# Substitutions in an antibody Fv against a Brevundimonas DUF6916 protein

The starting design was an antibody Fv modelled against a DUF6916 family protein from Brevundimonas, of which the sequence here may be a single domain. However believable, all structures and binding effects described were computed, not measured.

Starting design: VH: EVQLQQSGPELVQPGASVKISCKTSGYSFTSHTTHWVKQSHGKSLEWIGGIEIYNDVASYKQSFKDKATLTVDKSSSTAYMELNSLTSEDSAVYYCATSDFDYWGQGTLVTVSA VL: DILLTQSPAILSVSPGERVSFSCRASQSVDVSLHWFQQRINGSPRLLIEYVDVRVSGIPSRFSGSGSGTDFTLTINSVESEDIADYYCQQVFSEPYTFGSGTKLEIK

Target: MKLLAIQDFAAARNQTFDLTMGADTSMPLTLVEVKSLSPTLAPGTMRAPFSLMFRSQSAVVLPQKIYGLRNAVMGALQVFLVPVARDREGIVYQAVFN

The two are predicted to dock like this:
């Protein structure tokens, strides 16, 4: 299993990631931001941490937890999502990778 | 398509202040940070700071902490930069940009007369 | 602050030639380096993010490489529309910084 790099997600910006809700149910998320984070809070790491922002157009706010996501290019991922914002366009979730 | 529309050029006297606006339009507010960048005539680009829209939290390059103030109006999707105590060294084009630096405003020329 | 040194200051090439732009960082920026194009009187345009990821809509003749401190932007076959200034930027740590730029001229 290969560790995913920030470049893999940057290449997938604005693509849909389908969040698995149940056996036949998914919620589309759009990857809207890919951002490098300062490494000063994570000394000794091999890489800079990074943040992803996913947008849902659903009115439903998902609880903070690990979700299965699927994208046509990147395949299946397990991602810890935290709801961080809500506006007219929906809900924004953040995932941080160390 | 995302667009950042900046306010028009400013010609001001030394010691004055100016407030530049940056309105984001398009399908959605795609980032939580608006960056501001200075470009003096014939020179490279210099990052001034950025403001997280949701939290209204700004960060600044140290040299700009007493020069620039970043604010936002969430309801209009507009970010602002106020430059105070202007001198000729502040004459430049100022840009706003999105979190990922993938979209930029058209730039605002500020000219401080001697 | 992380200093980015771009060389050379000016590149002058013929249409169709391959050209490379150099950016060197004063300390490692990992892969957190971007490349921009700025045409005369234009805004900066993001070409390549995170060293080698081409932004949507950027022609395939543009590519990037490197890691850590040494980075290269390459145009495989230069076209007249590529006349511009080119800047690298690090987004590894605040304050974010830009290189001094390389001007591309077409003979």
């Amino acid at each position: 299993m290969k560790l995913l790099a920030i470049q893999d997600f940057a290449a997938a910006r604005n693509q849909t990631f389908d969040l698995t809700m149940g056996a036949d149910t998914s919620m589309p998320l759009t990857l809207v931001e890919v951002k490098s984070l300062s490494p000063t809070l994570a000394p000794g790491t091999m890489r800079a941490p990074f943040s992803l922002m996913f947008r849902s157009q659903s009115a439903v706010v998902l609880p903070q937890k690990i979700y299965g996501l699927r994208n046509a290019v990147m395949g299946a991922l397990q991602v810890f999502l935290v709801p961080v914002a809500r506006d007219r366009e929906g809900i924004v979730y953040q995932a941080v990778f160390n | 398509e995302v667009q950042l529309q900046q306010s028009g050029p400013e010609l001001v006297q030394p010691g004055a202040s100016v407030k530049i606006s940056c309105k984001t339009s398009g399908y959605s507010f795609t980032s939580h940070t608006t960056h501001w960048v200075k470009q003096s005539h014939g020179k490279s680009l210099e990052w001034i700071g950025g403001i997280e829209i949701y939290n209204d939290v700004a960060s600044y390059k140290q040299s700009f902490k007493d020069k620039a103030t970043l604010t936002v109006d969430k309801s209009s999707s507009t970010a602002y930069m106020e430059l105070n105590s202007l001198t000729s060294e502040d004459s430049a084009v100022y840009y706003c940009a999105t979190s990922d630096f993938d979209y930029w405003g058209q730039g605002t020329l500020v000219t401080v007369s001697a | 602050d992380i200093l980015l040194t771009q060389s050379p200051a000016i590149l002058s090439v013929s249409p169709g030639e391959r050209v490379s732009f150099s950016c060197r960082a004063s300390q490692s920026v990992d892969v957190s380096l971007h490349w921009f194009q700025q045409r005369i009187n234009g805004s900066p345009r993001l070409l390549i993010e995170y060293v080698d990821v081409r932004v949507s809509g950027i022609p395939s003749r543009f590519s990037g490489s490197g890691s850590g401190t040494d980075f290269t932007l390459t145009i495989n076959s230069v076209e007249s529309e590529d006349i511009a200034d080119y800047y690298c930027q690090q987004v590894f740590s605040e304050p974010y910084t830009f290189g001094s730029g390389t001007k591309l001229e077409i003979k």

Residues are numbered sequentially along each chain, not by an antibody scheme. The heavy chain lay mostly across the target's strands, with His32 against target Met53 and Val92, Ser99 hydrogen-bonded to target Glu33, and Asp100 in a salt bridge with Arg13 in a target loop. The light chain covered the helical stretch from target Ile6 to Ala11 and reached target Pro39 and Ala48. Light-chain Tyr50 sat between that helix and the strand carrying target Val34 and Ser36. Each candidate was made from the best design so far, called the parent, and compared with it.

1. The first candidate combined heavy-chain Y54W in CDR-H2 with light-chain F92Y in CDR-L3. Tyr54 had rested on target Ala85, and Phe92 on target Pro39 and Ala48. Computed binding was essentially unchanged, and the parent was kept. Trp54 lay against target Met53 and Val84 instead, while Tyr92 kept the same partners. Heavy-chain Thr30 gained a hydrogen bond to target Asp87, and heavy-chain Glu52 a salt bridge to target Lys35. Exchanging these aromatics seemed tolerated, but the added contacts brought no net benefit.

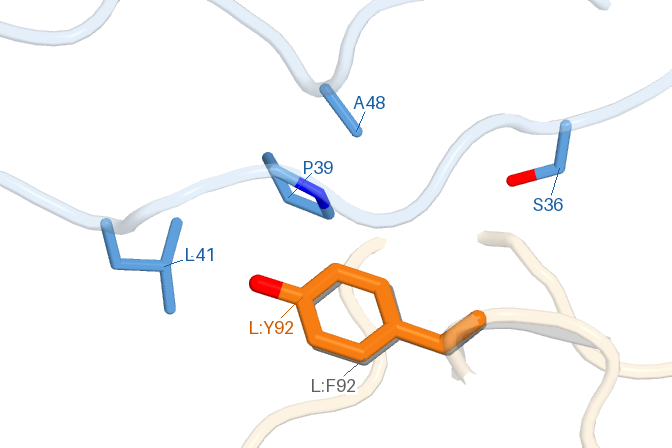
Light-chain F92Y near target Pro39 and Ala48, with the old side chain gray, the new one orange and target residues blue. Throughout, dashed lines are the polar contacts of just the one model drawn; the description keeps to bonds found in a majority of the models.

2. Light-chain E49I and Y50S changed neighbours where the framework meets CDR-L2. Glu49 had touched target Ala10 and paired with Arg13, while Tyr50 had contacted target Ile6, Ala10 and Ser36 and hydrogen-bonded to the backbone of Val34 and Ser36. The candidate was predicted to bind far more weakly. No reliable pose emerged, but losing both a charge partner for the arginine and a broad ring plausibly removed much of the light chain's grip.

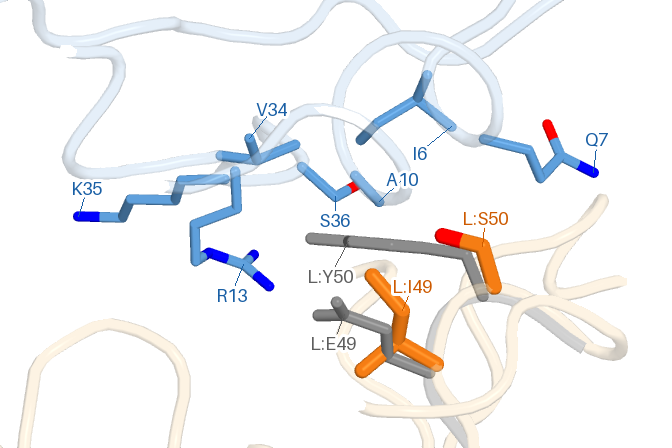
Light-chain Y50S and E49I laid onto the parent's pose, near target Ile6, Ala10, Arg13, Val34 and Ser36.

3. Light-chain V31P replaced a CDR-L1 valine that lay against target Gln7. Computed binding went down. Pro31 still touched Gln7, and heavy-chain Thr30 gained contact with target Asp87, but light-chain Asp30 lost its hydrogen bond to the backbone of target Ala48. Proline restricts backbone geometry and may have shifted its neighbour out of position.

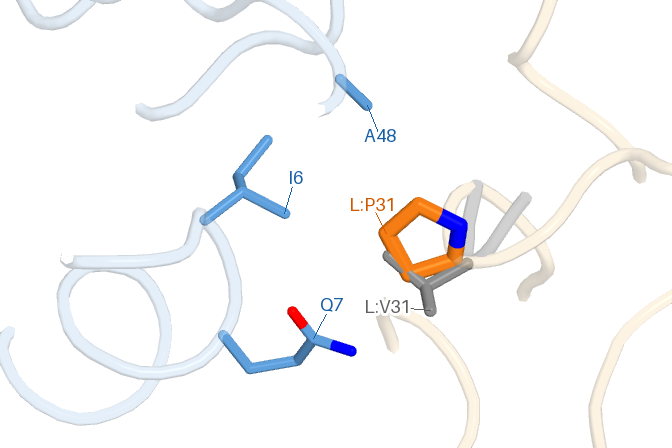
Light-chain V31P with target Ile6, Gln7 and Ala48.

4. Heavy-chain S99R in CDR-H3 came with light-chain Y96F in CDR-L3. Ser99 had hydrogen-bonded to target Glu33, whereas Tyr96 had only grazed target Lys35. By the score, this candidate was far inferior, and it could not be placed with confidence. Arginine might seem a natural partner for glutamate, but a site suited to serine may have lacked room for it. The light-chain substitution could also have contributed.

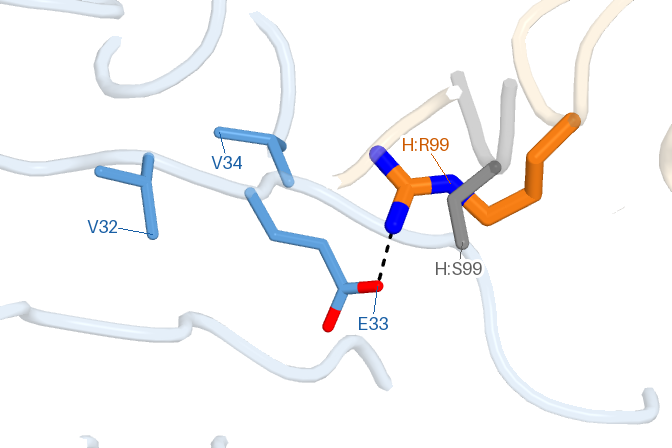
Heavy-chain S99R with target Val32, Glu33 and Val34.

5. Heavy-chain S28E and D102W were combined with light-chain Y50N. Ser28 in CDR-H1 had touched target Glu89, Asp102 in CDR-H3 had brushed target Arg13, and Tyr50 had bridged the target's helix and strand. Computed binding fell sharply, leaving no trustworthy pose. Asparagine was probably too short to do the tyrosine's work, though a new negative charge near Glu89 or the bulky tryptophan may also have hurt.

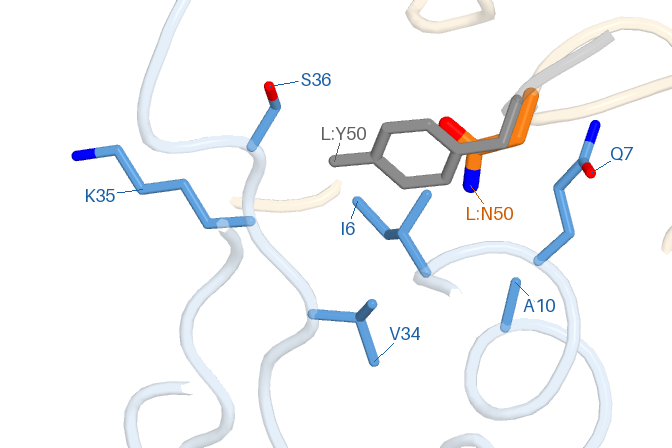
Light-chain Y50N with target Ile6, Ala10, Val34 and Ser36.

6. Heavy-chain D100P replaced a CDR-H3 aspartate that formed a salt bridge with target Arg13, hydrogen-bonded to the backbone of target Val34 and lay against target Glu33. The candidate was predicted to bind more tightly and became the parent. Pro100 simply rested on Arg13. Elsewhere in the heavy chain, Thr30 hydrogen-bonded to target Asp87, His32 bonded to the backbone of target Val32, and Glu52 paired with target Lys35, although Tyr54 left target Ala85. Removing a negative charge beside Glu33, and perhaps stiffening the loop, apparently outweighed the lost polar contacts.

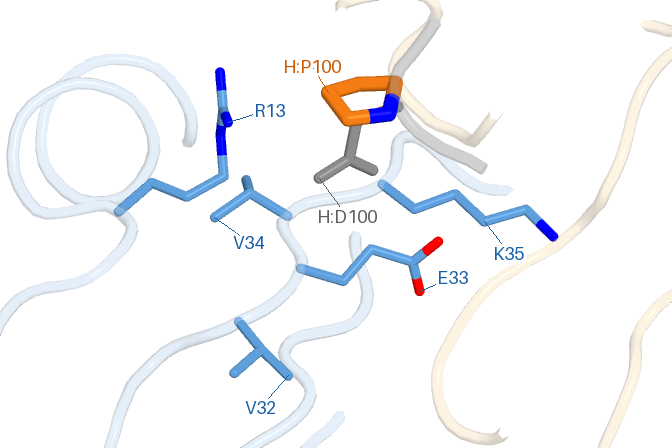
Heavy-chain D100P with target Arg13, Glu33 and Val34.

7. Heavy-chain T33Y changed a CDR-H1 threonine that was hydrogen-bonded to target Lys35. The result was far inferior by the score. With no dependable pose, the cause could only be inferred: a tyrosine ring was probably too large for the space against this strand.

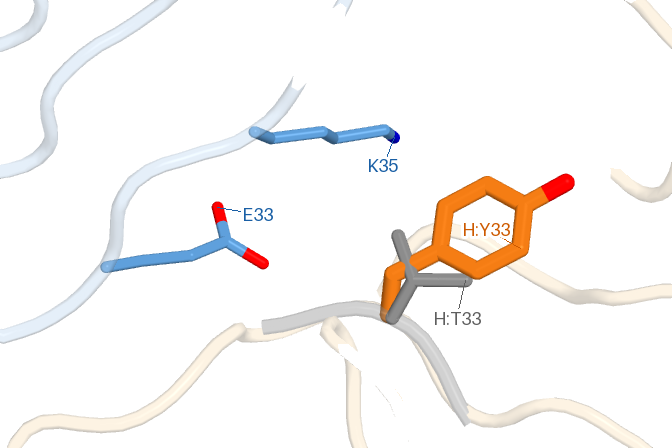
Heavy-chain T33Y laid onto the parent's pose, near target Glu33 and Lys35.

8. Heavy-chain H32L altered the adjacent histidine, which touched target Val32 and Glu33 and hydrogen-bonded to the backbone of Val32. Computed binding stayed about level, so the parent remained. Leu32 contacted target Val32, Glu33, Met53 and Val92, and heavy-chain Tyr54 returned to target Ala85. The histidine's hydrogen bond disappeared, as did those from heavy-chain Ser28 to target Arg55 and heavy-chain Thr30 to target Asp87. Broader nonpolar contact seemed to offset the polar losses.

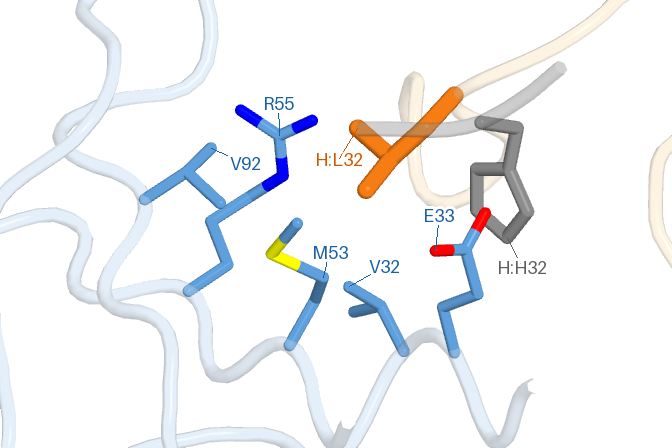
Heavy-chain H32L with target Val32, Glu33, Met53 and Val92.

9. Heavy-chain P100W was joined by light-chain D30I and Y50Q. Pro100 had rested on target Arg13, Asp30 had bonded to the backbone of target Ala48, and Tyr50 had held its place between target Ile6, Ala10, Val34 and Ser36. Much weaker binding was predicted, and the complex had no well-defined arrangement. Loss of the tyrosine was again a suspect, but it could not be separated from the added bulk in CDR-H3 or the loss of a polar side chain in CDR-L1.

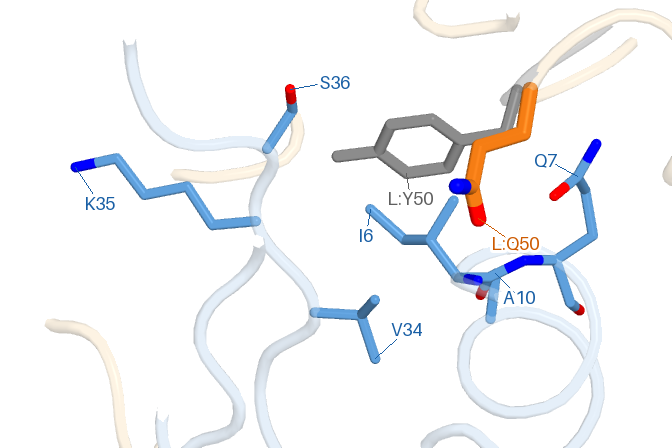
Light-chain Y50Q laid onto the parent's pose, near target Ile6, Ala10, Val34 and Ser36.

10. Heavy-chain S31A in CDR-H1 was paired with light-chain D52T in CDR-L2. Ser31 had lain against target Val92, and Asp52 had made only marginal contact with target Gln7. Computed binding went up, and both substitutions were carried forward. The new residues kept those same contacts, while the backbone of light-chain Tyr50 gained a hydrogen bond to Gln7. Alanine may have suited the nonpolar valine better, or threonine may have helped CDR-L2 settle against the helix, but neither was tested alone.

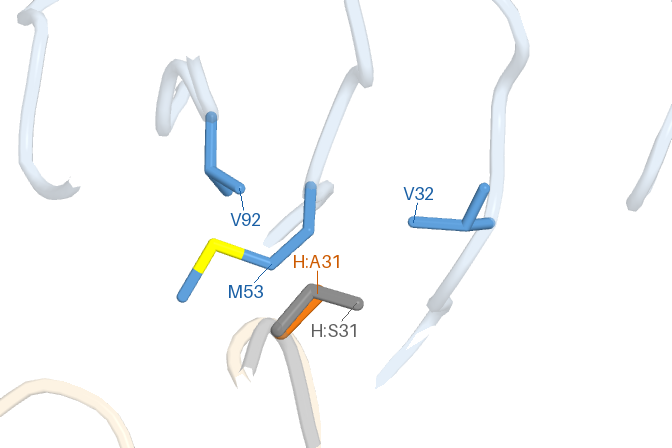
Heavy-chain S31A with target Val32, Met53 and Val92.

11. Light-chain E49R and Y50R placed arginines side by side. Glu49 had contacted target Ala10 and Arg13, and Tyr50 had engaged target Ile6, Gln7, Val34 and Ser36. This candidate was predicted to bind much more weakly and yielded no credible pose. A positive charge facing Arg13 would be expected to turn attraction into repulsion, and a flexible arginine was probably a poor replacement for the tyrosine ring.

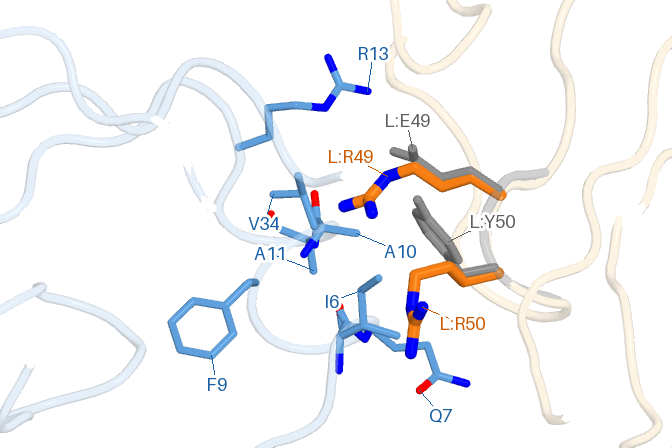
Light-chain Y50R and E49R laid onto the parent's pose, near target Ile6, Gln7, Ala10, Arg13 and Val34.

12. Heavy-chain D102E accompanied light-chain Q27W in CDR-L1. Asp102 by then formed a salt bridge with target Arg13, while Gln27 had no consistent contact with the target. The score hardly moved, and neither substitution was kept. Glu102 preserved the salt bridge and Trp27 found no lasting partner, which suggested that the interface was little disturbed.

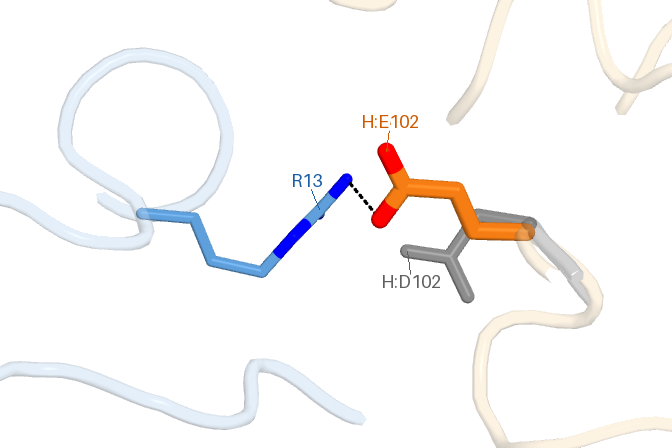
Heavy-chain D102E with target Arg13.

13. The light chain received D30E, E49Y and F92Y together. Asp30 had only skimmed target Arg47 and Ala48 in this parent, Glu49 had touched target Ala10 and paired with Arg13, and Phe92 had covered target Pro39 and Ala48. The candidate was superior by the score and became the parent. Glu30 lay against Arg47 and hydrogen-bonded to the backbone of Ala48. Tyr49 packed against Ala10 and Arg13, hydrogen-bonding to the alanine's backbone and to the arginine. Tyr92 kept the old contacts, and light-chain Thr52 gained a hydrogen bond to target Gln7. Longer reach at positions 30 and 49 offered a plausible explanation, although no individual contribution was isolated.

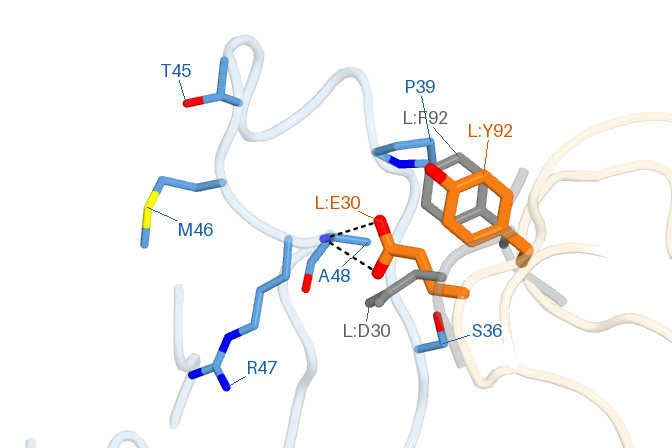
Light-chain F92Y and D30E with target Pro39, Arg47 and Ala48.

14. Light-chain V53W replaced a CDR-L2 valine that sat against target Gln7, Ala10 and Ala11. Computed binding dropped steeply, and the binder's position became uncertain. The small alanines let the helix approach closely, so tryptophan probably could not fit without pushing the surfaces apart.

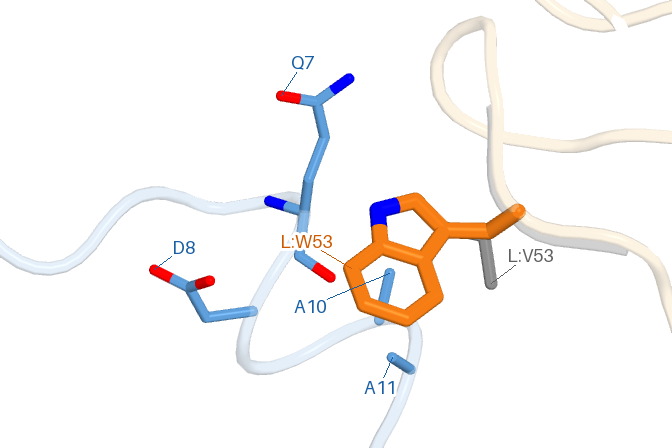
Light-chain V53W laid onto the parent's pose, near target Gln7, Ala10 and Ala11.

15. Heavy-chain A31L was combined with light-chain Y49F. Ala31 had touched target Val92, and Tyr49 had both packed against and hydrogen-bonded to target Ala10 and Arg13. The pair proved far inferior by the score. Phe49 kept the packing but lost the hydrogen bonds. Leu31 reached target Val32 and Arg55 as well as Val92, while heavy-chain Thr30 lost its bond to target Asp87. The missing hydroxyl, crowding of CDR-H1 by leucine, or both could have been responsible.

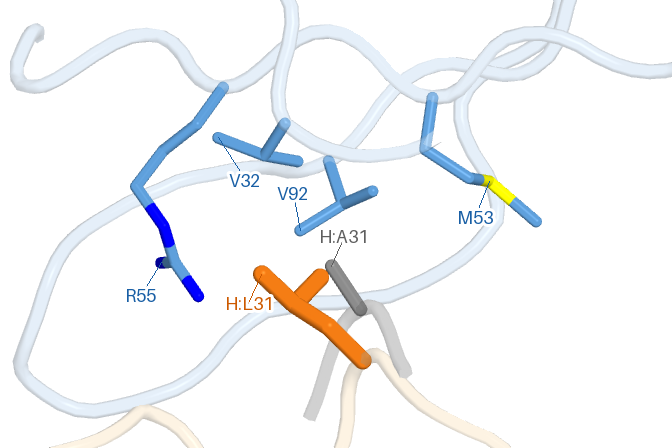
Heavy-chain A31L with target Val32, Arg55 and Val92.

16. Heavy-chain S99K came with light-chain E30D and V51L. Ser99 had bonded to target Glu33, Glu30 had engaged target Arg47 and Ala48, and Val51 in CDR-L2 had scarcely reached target Gln7. The candidate was predicted to bind far more weakly. Lys99 bonded to target Asn14 and, through its backbone, to Arg13, instead of Glu33. Heavy-chain Pro100 lost contact with Arg13, though heavy-chain Thr33 gained a bond to target Lys35. Asp30 merely grazed Ala48, and Leu51 remained peripheral. The long lysine may have displaced CDR-H3 while the shorter acid loosened the hold of CDR-L1.

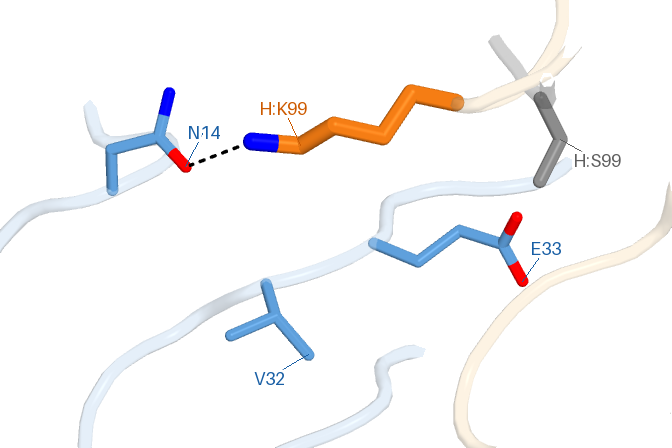
Heavy-chain S99K with target Asn14, Val32 and Glu33.

17. Heavy-chain T33H was paired with heavy-chain P100D, a return to the starting residue. In this parent Thr33 had lightly touched target Glu33 and Lys35, and Pro100 had rested on target Arg13. Computed binding went down by a large margin. His33 hydrogen-bonded to Glu33 and lay against Lys35, and Asp100 regained its salt bridge with Arg13. However, heavy-chain Glu52 lost its pairing with Lys35, and light-chain Tyr92 left target Ala48. These contacts did not fully explain so large a drop, though it fitted the earlier signs against bulk at position 33 and an acid at position 100.

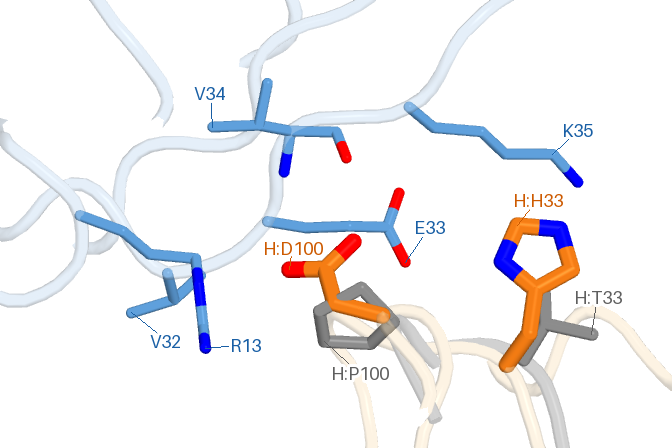
Heavy-chain P100D and T33H with target Arg13, Glu33 and Lys35.

18. Light-chain Y49N changed only the framework tyrosine that packed against and hydrogen-bonded to target Ala10 and Arg13. The candidate was inferior by the score. Asn49 hardly reached Ala10 and no longer engaged Arg13. New packing of light-chain Glu30 on target Ala48 and light-chain Tyr50 on Ala10 did not compensate. Polarity alone seemed insufficient without the length to reach the arginine.

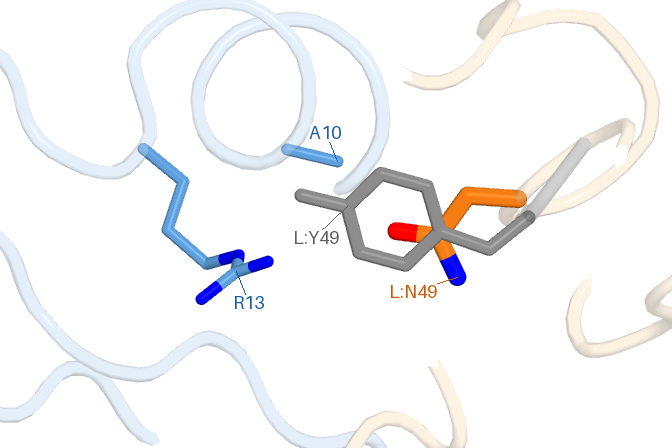
Light-chain Y49N with target Ala10 and Arg13.

The best design overall was candidate 13, which carried heavy-chain S31A and D100P with light-chain D30E, E49Y, D52T and F92Y. It was predicted to bind far more tightly than the starting design, and its interface was modelled with confidence.

Final design: VH: EVQLQQSGPELVQPGASVKISCKTSGYSFTAHTTHWVKQSHGKSLEWIGGIEIYNDVASYKQSFKDKATLTVDKSSSTAYMELNSLTSEDSAVYYCATSPFDYWGQGTLVTVSA VL: DILLTQSPAILSVSPGERVSFSCRASQSVEVSLHWFQQRINGSPRLLIYYVTVRVSGIPSRFSGSGSGTDFTLTINSVESEDIADYYCQQVYSEPYTFGSGTKLEIK

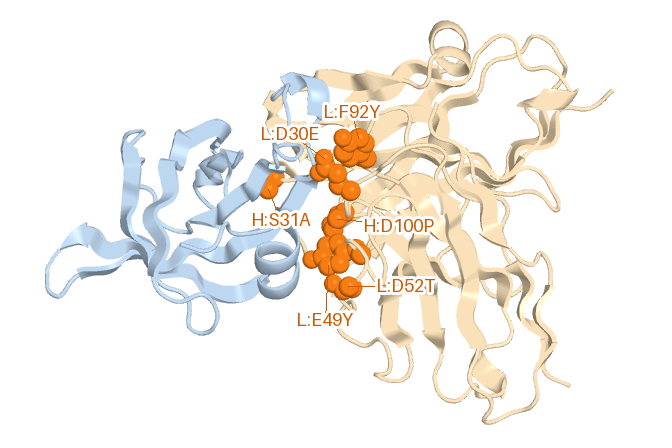
The whole final complex, with the target pale blue, the binder pale orange and side chains that differ from the start as orange spheres.

Against this target, the predictions favored a pair of light-chain tyrosines: Tyr49 against target Ala10 and Arg13, and Tyr50 spanning target Ile6 and the backbone of Val34 and Ser36. Both combined ring packing with hydrogen bonding. Every candidate lacking Tyr50 fared far worse, though each carried other substitutions too. Nearby, the preferred light chain had a compact Val53 on the helix, a glutamate at position 30 long enough to reach target Arg47 and Ala48, and an aromatic at position 92 over target Pro39.

On the heavy chain, the predictions favored uncharged proline over aspartate at position 100, near target Arg13 and Glu33. The best design kept small residues at positions 31, 33 and 99, and placed its acids at positions 52 and 102, opposite target Lys35 and Arg13. Position 32 accepted either histidine or leucine. The clearest things to avoid were large rings at heavy-chain 33 or light-chain 53, proline at light-chain 31 and a short side chain at light-chain 49. Combined substitutions also argued, less directly, against long positive side chains at heavy-chain 99 and light-chain 49 and 50.